Engineer: Which surface does this nanobody cover? Its target is a T9SS type A sorting domain-containing protein from Psychroserpens.

Target sequence: MTYNGLINLLTLNSPRPIDTIEVFNMLGQRIIGVDSQNTIQNIDMSNVQSGAYIVMVSIGDQTKAIRVIKQ

Starting nanobody: QVQLQESGGGLVQAGGSLRLSCTVSGRLSRFGQVGWFRQAAGKGREFVAAMSWSDGSTYHTDSVKGRFTISKDSAKNTMYLQMNSLKPEDTAVYYCAHRDYFSLIFAAEQFDNWGQGTQVTVSS

Predicted complex (target, then binder):
């Protein structure tokens, strides 16, 4: 699983199709939630405040958390 | 894909109540959100209220909190906007709208599917 740092766009790349992507702020509030069926998924972050976020990615029964910084 | 149709608009005196309905056709994703926007003459579409369809969480703009209530009837696939204590400033065309993802930002350009609108006129 890889991602690109970004100002307005978060891109997730996975060898298997991603089921869901959720973005949480550091208070644990979900600010974005997306269903996917793609191995590459873009998430529009243009309306998201700069700061640190946790991205939870689900593939099948597995979930991975990624820390990202929105500039 | 998702199609929306509003009903229930009309003319009402200030202080009165009106209930709008939005019938949703098609399949909503688990993260989908449906909401109400309004457009007064000569202005852009502004957010009024929205809900996350699957869990029922609701969101309201500050100027309507305590006066407007959004709800749904899942069996009829219908969203409602109960508007109480109506003011002349609430006069507008009301649109229901849908997007297939969850966000806490409710800008009109983020919604992909729109109804045709229903006029609400509040007279003093």
């Amino acid at each position: 699983m890889t991602y690109n740092g970004l100002i307005n766009l978060l891109t997730l790349n996975s060898p298997r199709p991603i089921d869901t992507i959720e973005v949480f702020n550091m208070l644990g509030q979900r600010i974005i939630g997306v269903d996917s069926q793609n191995t590459i998924q873009n998430i529009d972050m243009s309306n998201v405040q700069s700061g640190a976020y946790i991205v939870m990615v689900s593939i099948g029964d597995q979930t991975k958390a990624i820390r990202v910084i929105k500039q | 894909q998702v199609q929306l149709q509003e009903s229930g608009g009309g003319l009402v005196q200030a202080g009165g109540s009106l209930r709008l309905s939005c019938t949703v056709s098609g399949r909503l994703s688990r993260f989908g959100q449906v909401g109400w926007f309004r457009q007064a003459a000569g202005k852009g579409r502004e957010f009024v209220a929205a809900m996350s369809w699957s869990d029922g969480s609701t969101y309201h703009t500050d100027s309507v909190k305590g006066r407007f209530t959004i709800s749904k009837d899942s069996a009829k696939n219908t969203m409602y906007l109960q508007m109480n204590s109506l003011k002349p400033e609430d006069t507008a065309v009301y649109y229901c709208a849908h997007r297939d993802y969850f966000s806490l930002i409710f800008a009109a350009e983020q919604f992909d599917n729109w109804g045709q609108g229903t006029q609400v006129t509040v007279s003093s």

Analyst: It covers strand residues Thr20, Glu22 and Ile31 to Asp35 of the target, plus loop residues Gln29, Arg30 and Asn47. Numbering runs sequentially along each chain, not by an antibody scheme. All structures and binding changes here are computed predictions, not observations.

Engineer: The binder's Tyr101, in CDR3, grazes target Gly33 and Val34. What does Y101I do to affinity?

Analyst: Nothing meaningful is predicted, so the parent sequence stays. Isoleucine rests against Val34, and binder Ser29 gains a hydrogen bond to target Asp35, without evident benefit.

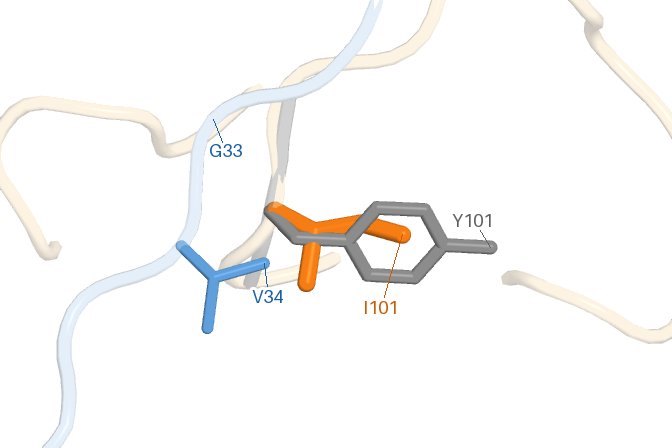
Y101I beside target Gly33 and Val34, with the old side chain gray, the new one orange and target residues blue. These views use one predicted model apiece and draw its polar contacts as dashes; a bond that most other predictions lack is treated as absent in the text.

Engineer: Binder Arg30, in CDR1, brushes target Thr20 and Asp35. Leu104, in CDR3, lies against target Gln29 and Ile31, with a backbone hydrogen bond to the latter. How does R30S/L104M change affinity?

Analyst: It probably lowers it. No reliable pose emerges, and either substitution could be responsible.

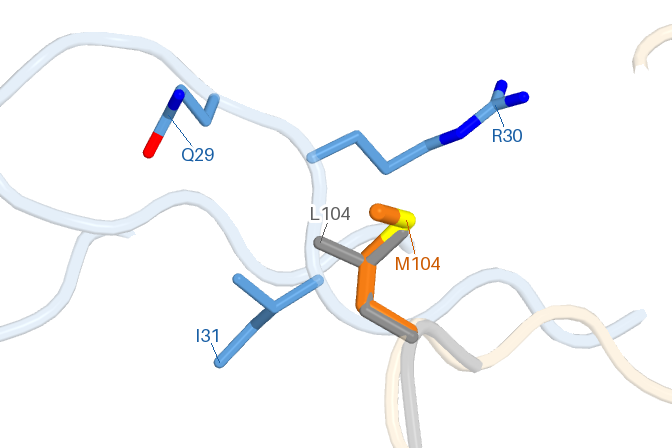
L104M beside target Gln29, Arg30 and Ile31.

Engineer: Binder Phe31, in CDR1, covers target Thr20, Glu22, Arg30 and Gly33 to Asp35. Phe102, in CDR3, covers target Arg30 to Gly33, bonding backbone to backbone with Gly33. Is F31N/F102Q likely to make the binder stickier?

Analyst: No, likely far less sticky. The binder cannot be placed with confidence. Small polar amides presumably cannot replace the broad, water-excluding faces of two rings.

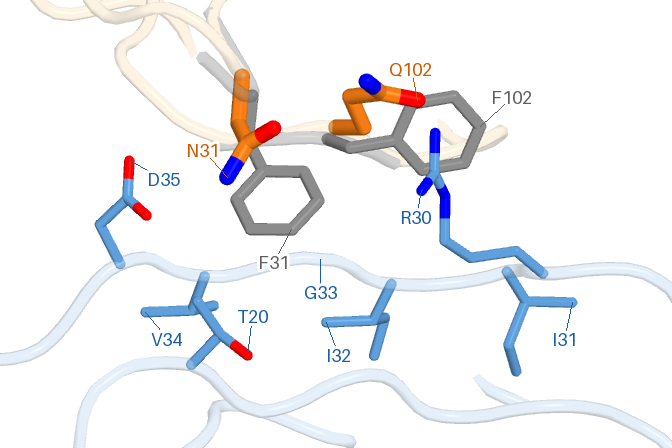
F31N/F102Q laid onto the parent's pose, near target Thr20 and Arg30 to Asp35.

Engineer: Binder Asp55, in CDR2, only just reaches target Arg30, and Tyr101 skims Gly33 and Val34. What does D55E/Y101F do to affinity?

Analyst: It raises predicted affinity, and this candidate becomes the parent sequence. Glu55 forms a salt bridge with target Arg30, while Phe101 keeps the same light contacts. Glutamate's extra reach is a plausible cause, though losing the tyrosine hydroxyl may contribute.

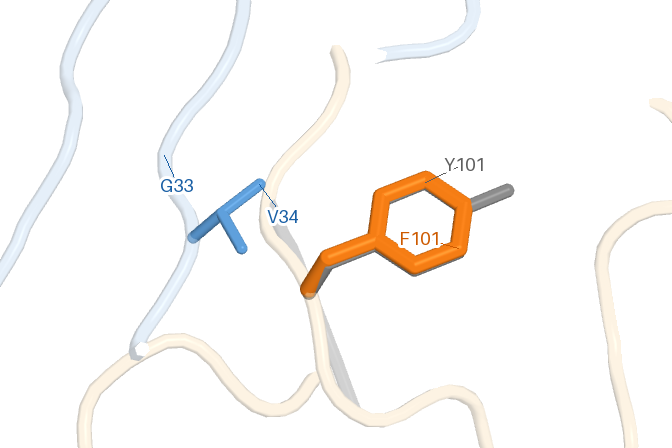
Y101F beside target Gly33 and Val34.

Engineer: Binder Phe31 and Phe102 both lie across the target strand around Gly33. How does F31M/F102W change affinity?

Analyst: It probably lowers it sharply. Met31 loses target Thr20 and Arg30, though its backbone bonds to Asp35. Trp102 keeps the old contacts, and binder Ser103 gains a hydrogen bond to target Ile31's backbone. Hydrophobicity alone seems insufficient, so shape may matter at either position.

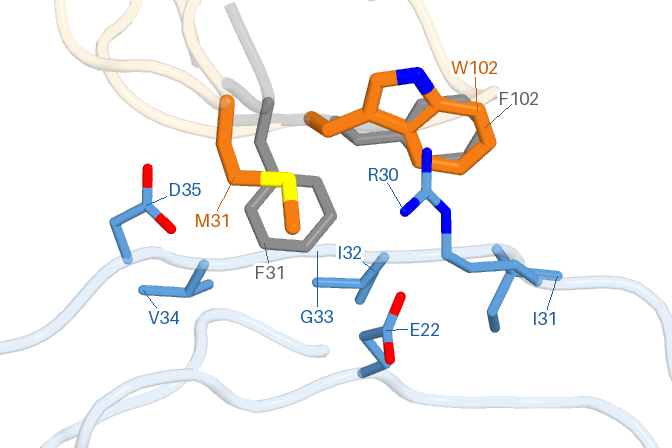
F31M/F102W against target Glu22 and Arg30 to Asp35.

Engineer: Binder Ser29, in CDR1, lightly touches target Asp35. Is S29I likely to make the binder stickier?

Analyst: No, likely much less sticky. Ile29 still only grazes Asp35, but the pose shifts. CDR1 gains backbone bonds to Asp35 and contact with target Gln37, while Glu55 loses its salt bridge and Phe102 leaves target Arg30 and Ile31. A bulky, nonpolar group seems to suit this acidic spot poorly.

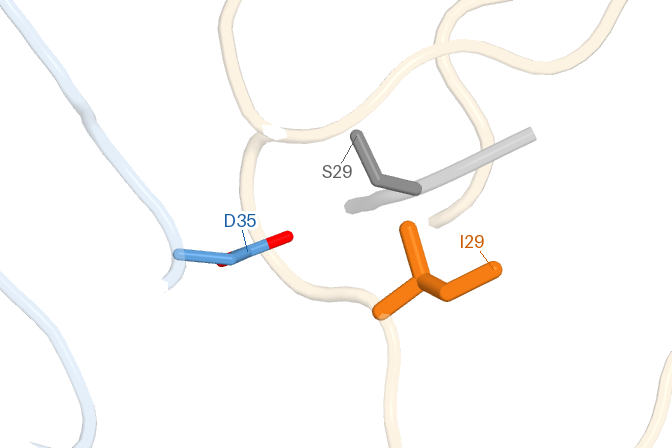
S29I beside target Asp35.

Engineer: Binder Ser103, in CDR3, brushes target Ile31. What does S103G do to affinity?

Analyst: Predicted affinity holds steady, and the parent sequence stays. Glycine brushes Ile31 too, suggesting the serine side chain adds little.

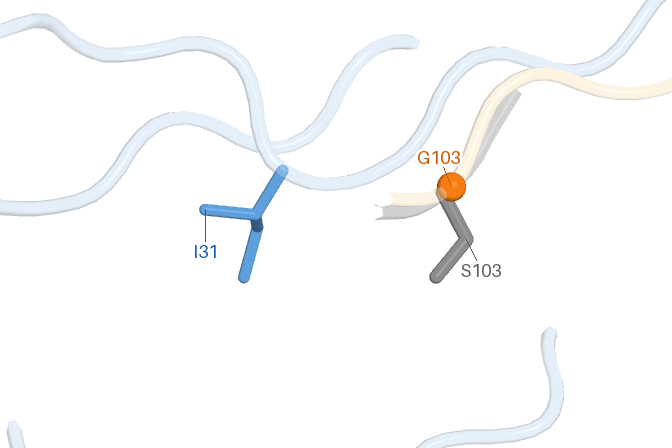
S103G beside target Ile31.

Engineer: Binder Ser52, in CDR2, has no lasting contact with the target. How does S52L change affinity?

Analyst: It probably raises it, so Leu52 joins the parent sequence. Leucine just reaches target Arg30, while binder Ser29 and the backbone of Phe31 gain hydrogen bonds to target Asp35. With so little direct contact, it may work by steadying the neighboring loops.

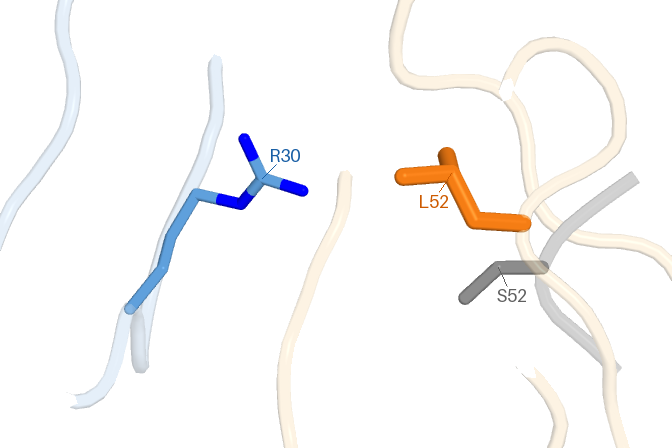
S52L beside target Arg30.

Engineer: Binder Ser29 now hydrogen-bonds to target Asp35, and Phe101 skims Gly33 and Val34. Is S29G/F101I likely to make the binder stickier?

Analyst: No, likely less sticky. Gly29 loses the bond, while Ile101 keeps the faint contacts. Isoleucine at 101 is neutral in the starting design, so the missing serine hydroxyl is the likelier cause.

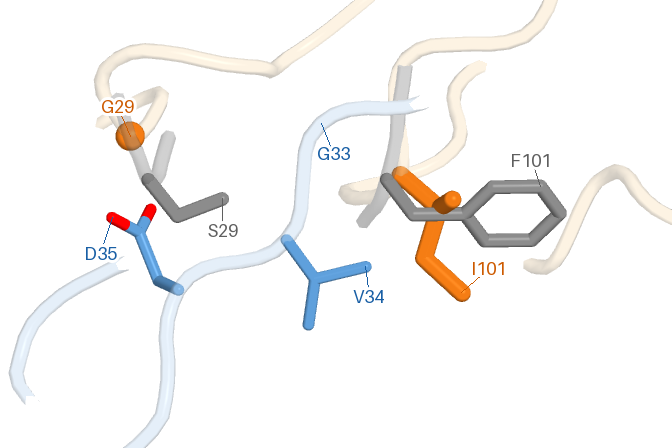
S29G/F101I near target Gly33, Val34 and Asp35.

Engineer: Binder Arg30 now bonds to target Asp35 through its backbone, and Leu104 sits against target Gln29 and Ile31. What does R30Q/L104I do to affinity?

Analyst: It lowers predicted affinity greatly, leaving no trustworthy pose. Losing a positive charge near Asp35 could matter, as could branching closer to the backbone at 104.

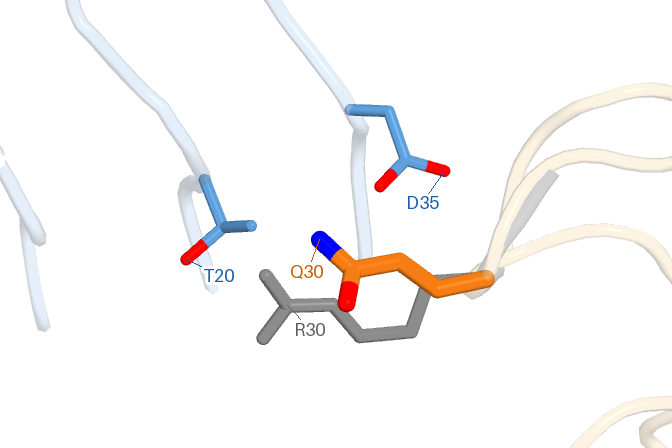
R30Q laid onto the parent's pose, near target Thr20 and Asp35.

Engineer: From those same contacts, how does R30K/L104A change affinity?

Analyst: It probably lowers it. Both backbone bonds survive and lysine keeps the charge, but Ala104 no longer presses against target Gln29 and Ile31. That lost packing may explain the drop, although lysine is not cleared.

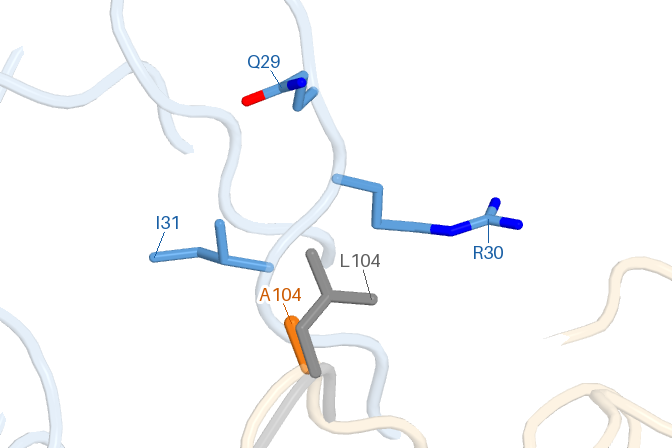
L104A beside target Gln29, Arg30 and Ile31.

Engineer: Binder Glu55 pairs with target Arg30, and Leu104 rests on Gln29 and Ile31. Is E55D/L104Y likely to make the binder stickier?

Analyst: No, likely far less sticky, with no dependable pose. Aspartate may be too short for the salt bridge, and tyrosine too large for leucine's place.

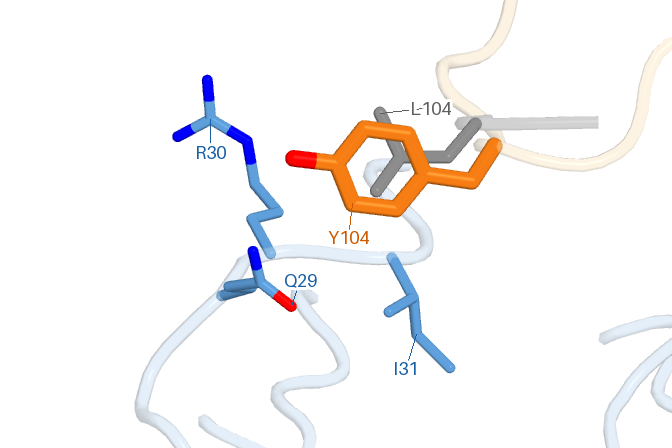
L104Y beside target Gln29, Arg30 and Ile31.

Engineer: Binder Phe101 grazes target Gly33 and Val34, and Ser103 grazes Ile31. What does F101V/S103E do to affinity?

Analyst: Predicted affinity falls steeply. Val101 settles against Val34, Glu103 brushes target Ile31, Ile32, Asp44 and Asn47, and Leu104 loses its backbone bond. Repulsion between Glu103 and Asp44 is one possible reason.

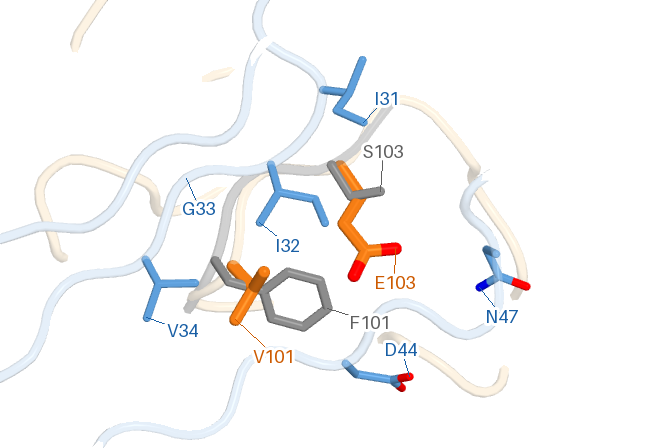
F101V/S103E among target Ile31 to Val34, Asp44 and Asn47.

Engineer: Binder Phe31 spans its patch from target Thr20 to Asp35, and Leu52 skims target Arg30. How does F31Y/L52I change affinity?

Analyst: It probably lowers it a great deal. Yet Tyr31 keeps every contact and adds a hydrogen bond to target Glu22, while Ile52 still skims Arg30. The contacts don't explain this result.

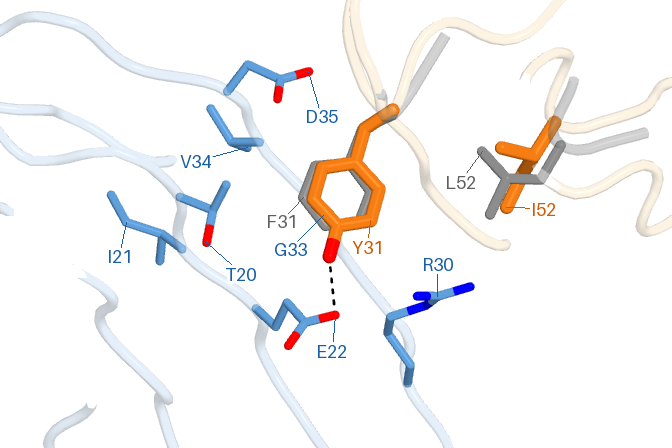
F31Y/L52I near target Thr20 to Glu22, Arg30 and Gly33 to Asp35.

Engineer: Binder Asp100, in CDR3, makes marginal contact with target Asp35. Is D100H likely to make the binder stickier?

Analyst: No, likely unchanged, so the parent sequence stays. Histidine is just as peripheral, and removing this negative charge shows no clear benefit.

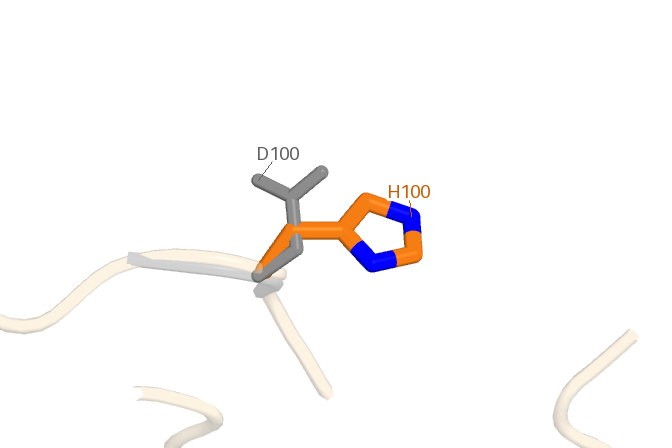
D100H, with no target residue close enough to be drawn.

Engineer: Binder Leu104 lies against target Gln29 and Ile31. What does L104F alone do to affinity?

Analyst: It cuts predicted affinity sharply, and no convincing pose remains. This isolates position 104. Since methionine, isoleucine, alanine and tyrosine also appear only in weaker-ranked candidates, the site seems to favor leucine's particular shape.

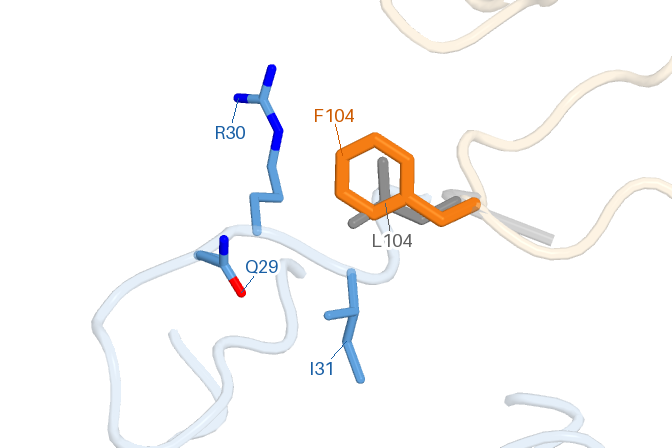
L104F beside target Gln29, Arg30 and Ile31.

Engineer: Binder Phe31 has its broad patch and backbone bond to target Asp35, while Phe101 brushes Gly33 and Val34. How does F31Y/F101Q change affinity?

Analyst: It probably lowers it steeply. Tyr31 again bonds to target Glu22 but loses target Arg30, and both it and Ser29 lose their bonds to Asp35. Gln101 leans on Val34. Tyrosine is common to two large drops, so burying its hydroxyl may be costly, though neither candidate isolates it.

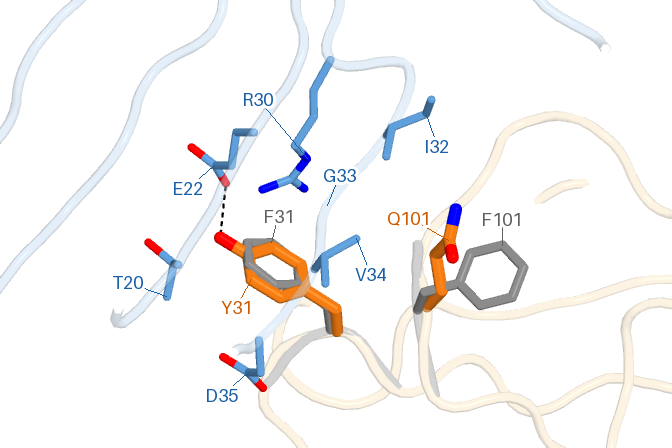
F31Y/F101Q near target Thr20, Glu22, Arg30 and Ile32 to Asp35.

Engineer: Binder Asp100 grazes target Asp35, and Ile105, in CDR3, rests against target Asn47. Is D100N/I105V likely to make the binder stickier?

Analyst: Yes, likely stickier, and it becomes the parent sequence. Both new residues keep the old contacts. Binder Ser29 sits more snugly against Asp35, although Leu104 loses its backbone bond. Charge relief or a better-fitting valine could help, but neither is isolated, and neutral D100H argues against charge alone.

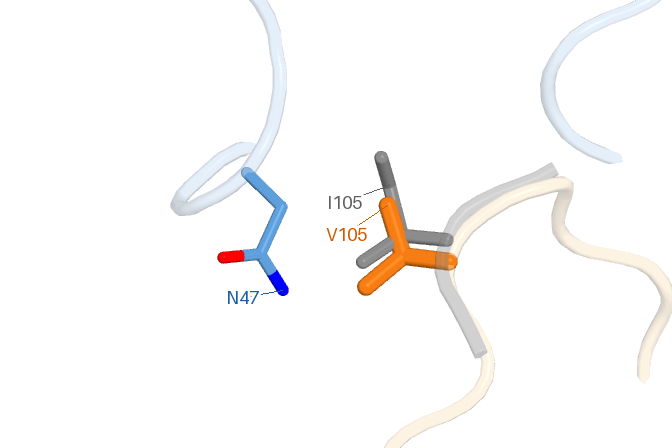
I105V beside target Asn47.

Engineer: Which design comes out best overall?

Analyst: That last candidate, carrying S52L/D55E/D100N/Y101F/I105V. It is predicted to bind far better than the start, with moderate confidence in the interface.

Final sequence: QVQLQESGGGLVQAGGSLRLSCTVSGRLSRFGQVGWFRQAAGKGREFVAAMLWSEGSTYHTDSVKGRFTISKDSAKNTMYLQMNSLKPEDTAVYYCAHRNFFSLVFAAEQFDNWGQGTQVTVSS

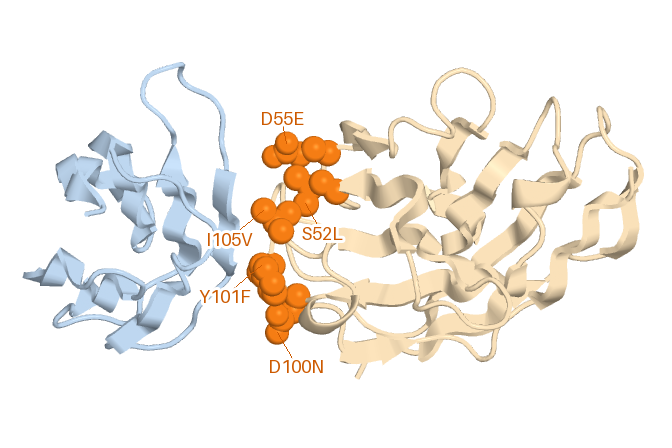
The final complex, with the target pale blue, the binder pale orange and side chains that differ from the start as orange spheres.

Engineer: What does this target want from a binder?

Analyst: The predictions favor phenylalanines at binder positions 31 and 102, covering the strand around target Gly33, and leucine at 104 against target Gln29 and Ile31. Target Asp35 suits a small hydrogen-bonding serine at 29, with further bonds from the backbone of binder Arg30 and Phe31. Target Arg30 suits glutamate at 55, with leucine nearby at 52. Valine at 105 covers target Asn47, while positions 100, 101 and 103 tolerate some change.

The predictions disfavor a bulky nonpolar residue at 29 and an aromatic ring at 104. Less certainly, because the substitutions come in pairs, they disfavor replacing Phe31, Phe102 or the binder's Arg30, or placing an acid at 103. An extra hydrogen bond is no guarantee of better predicted binding.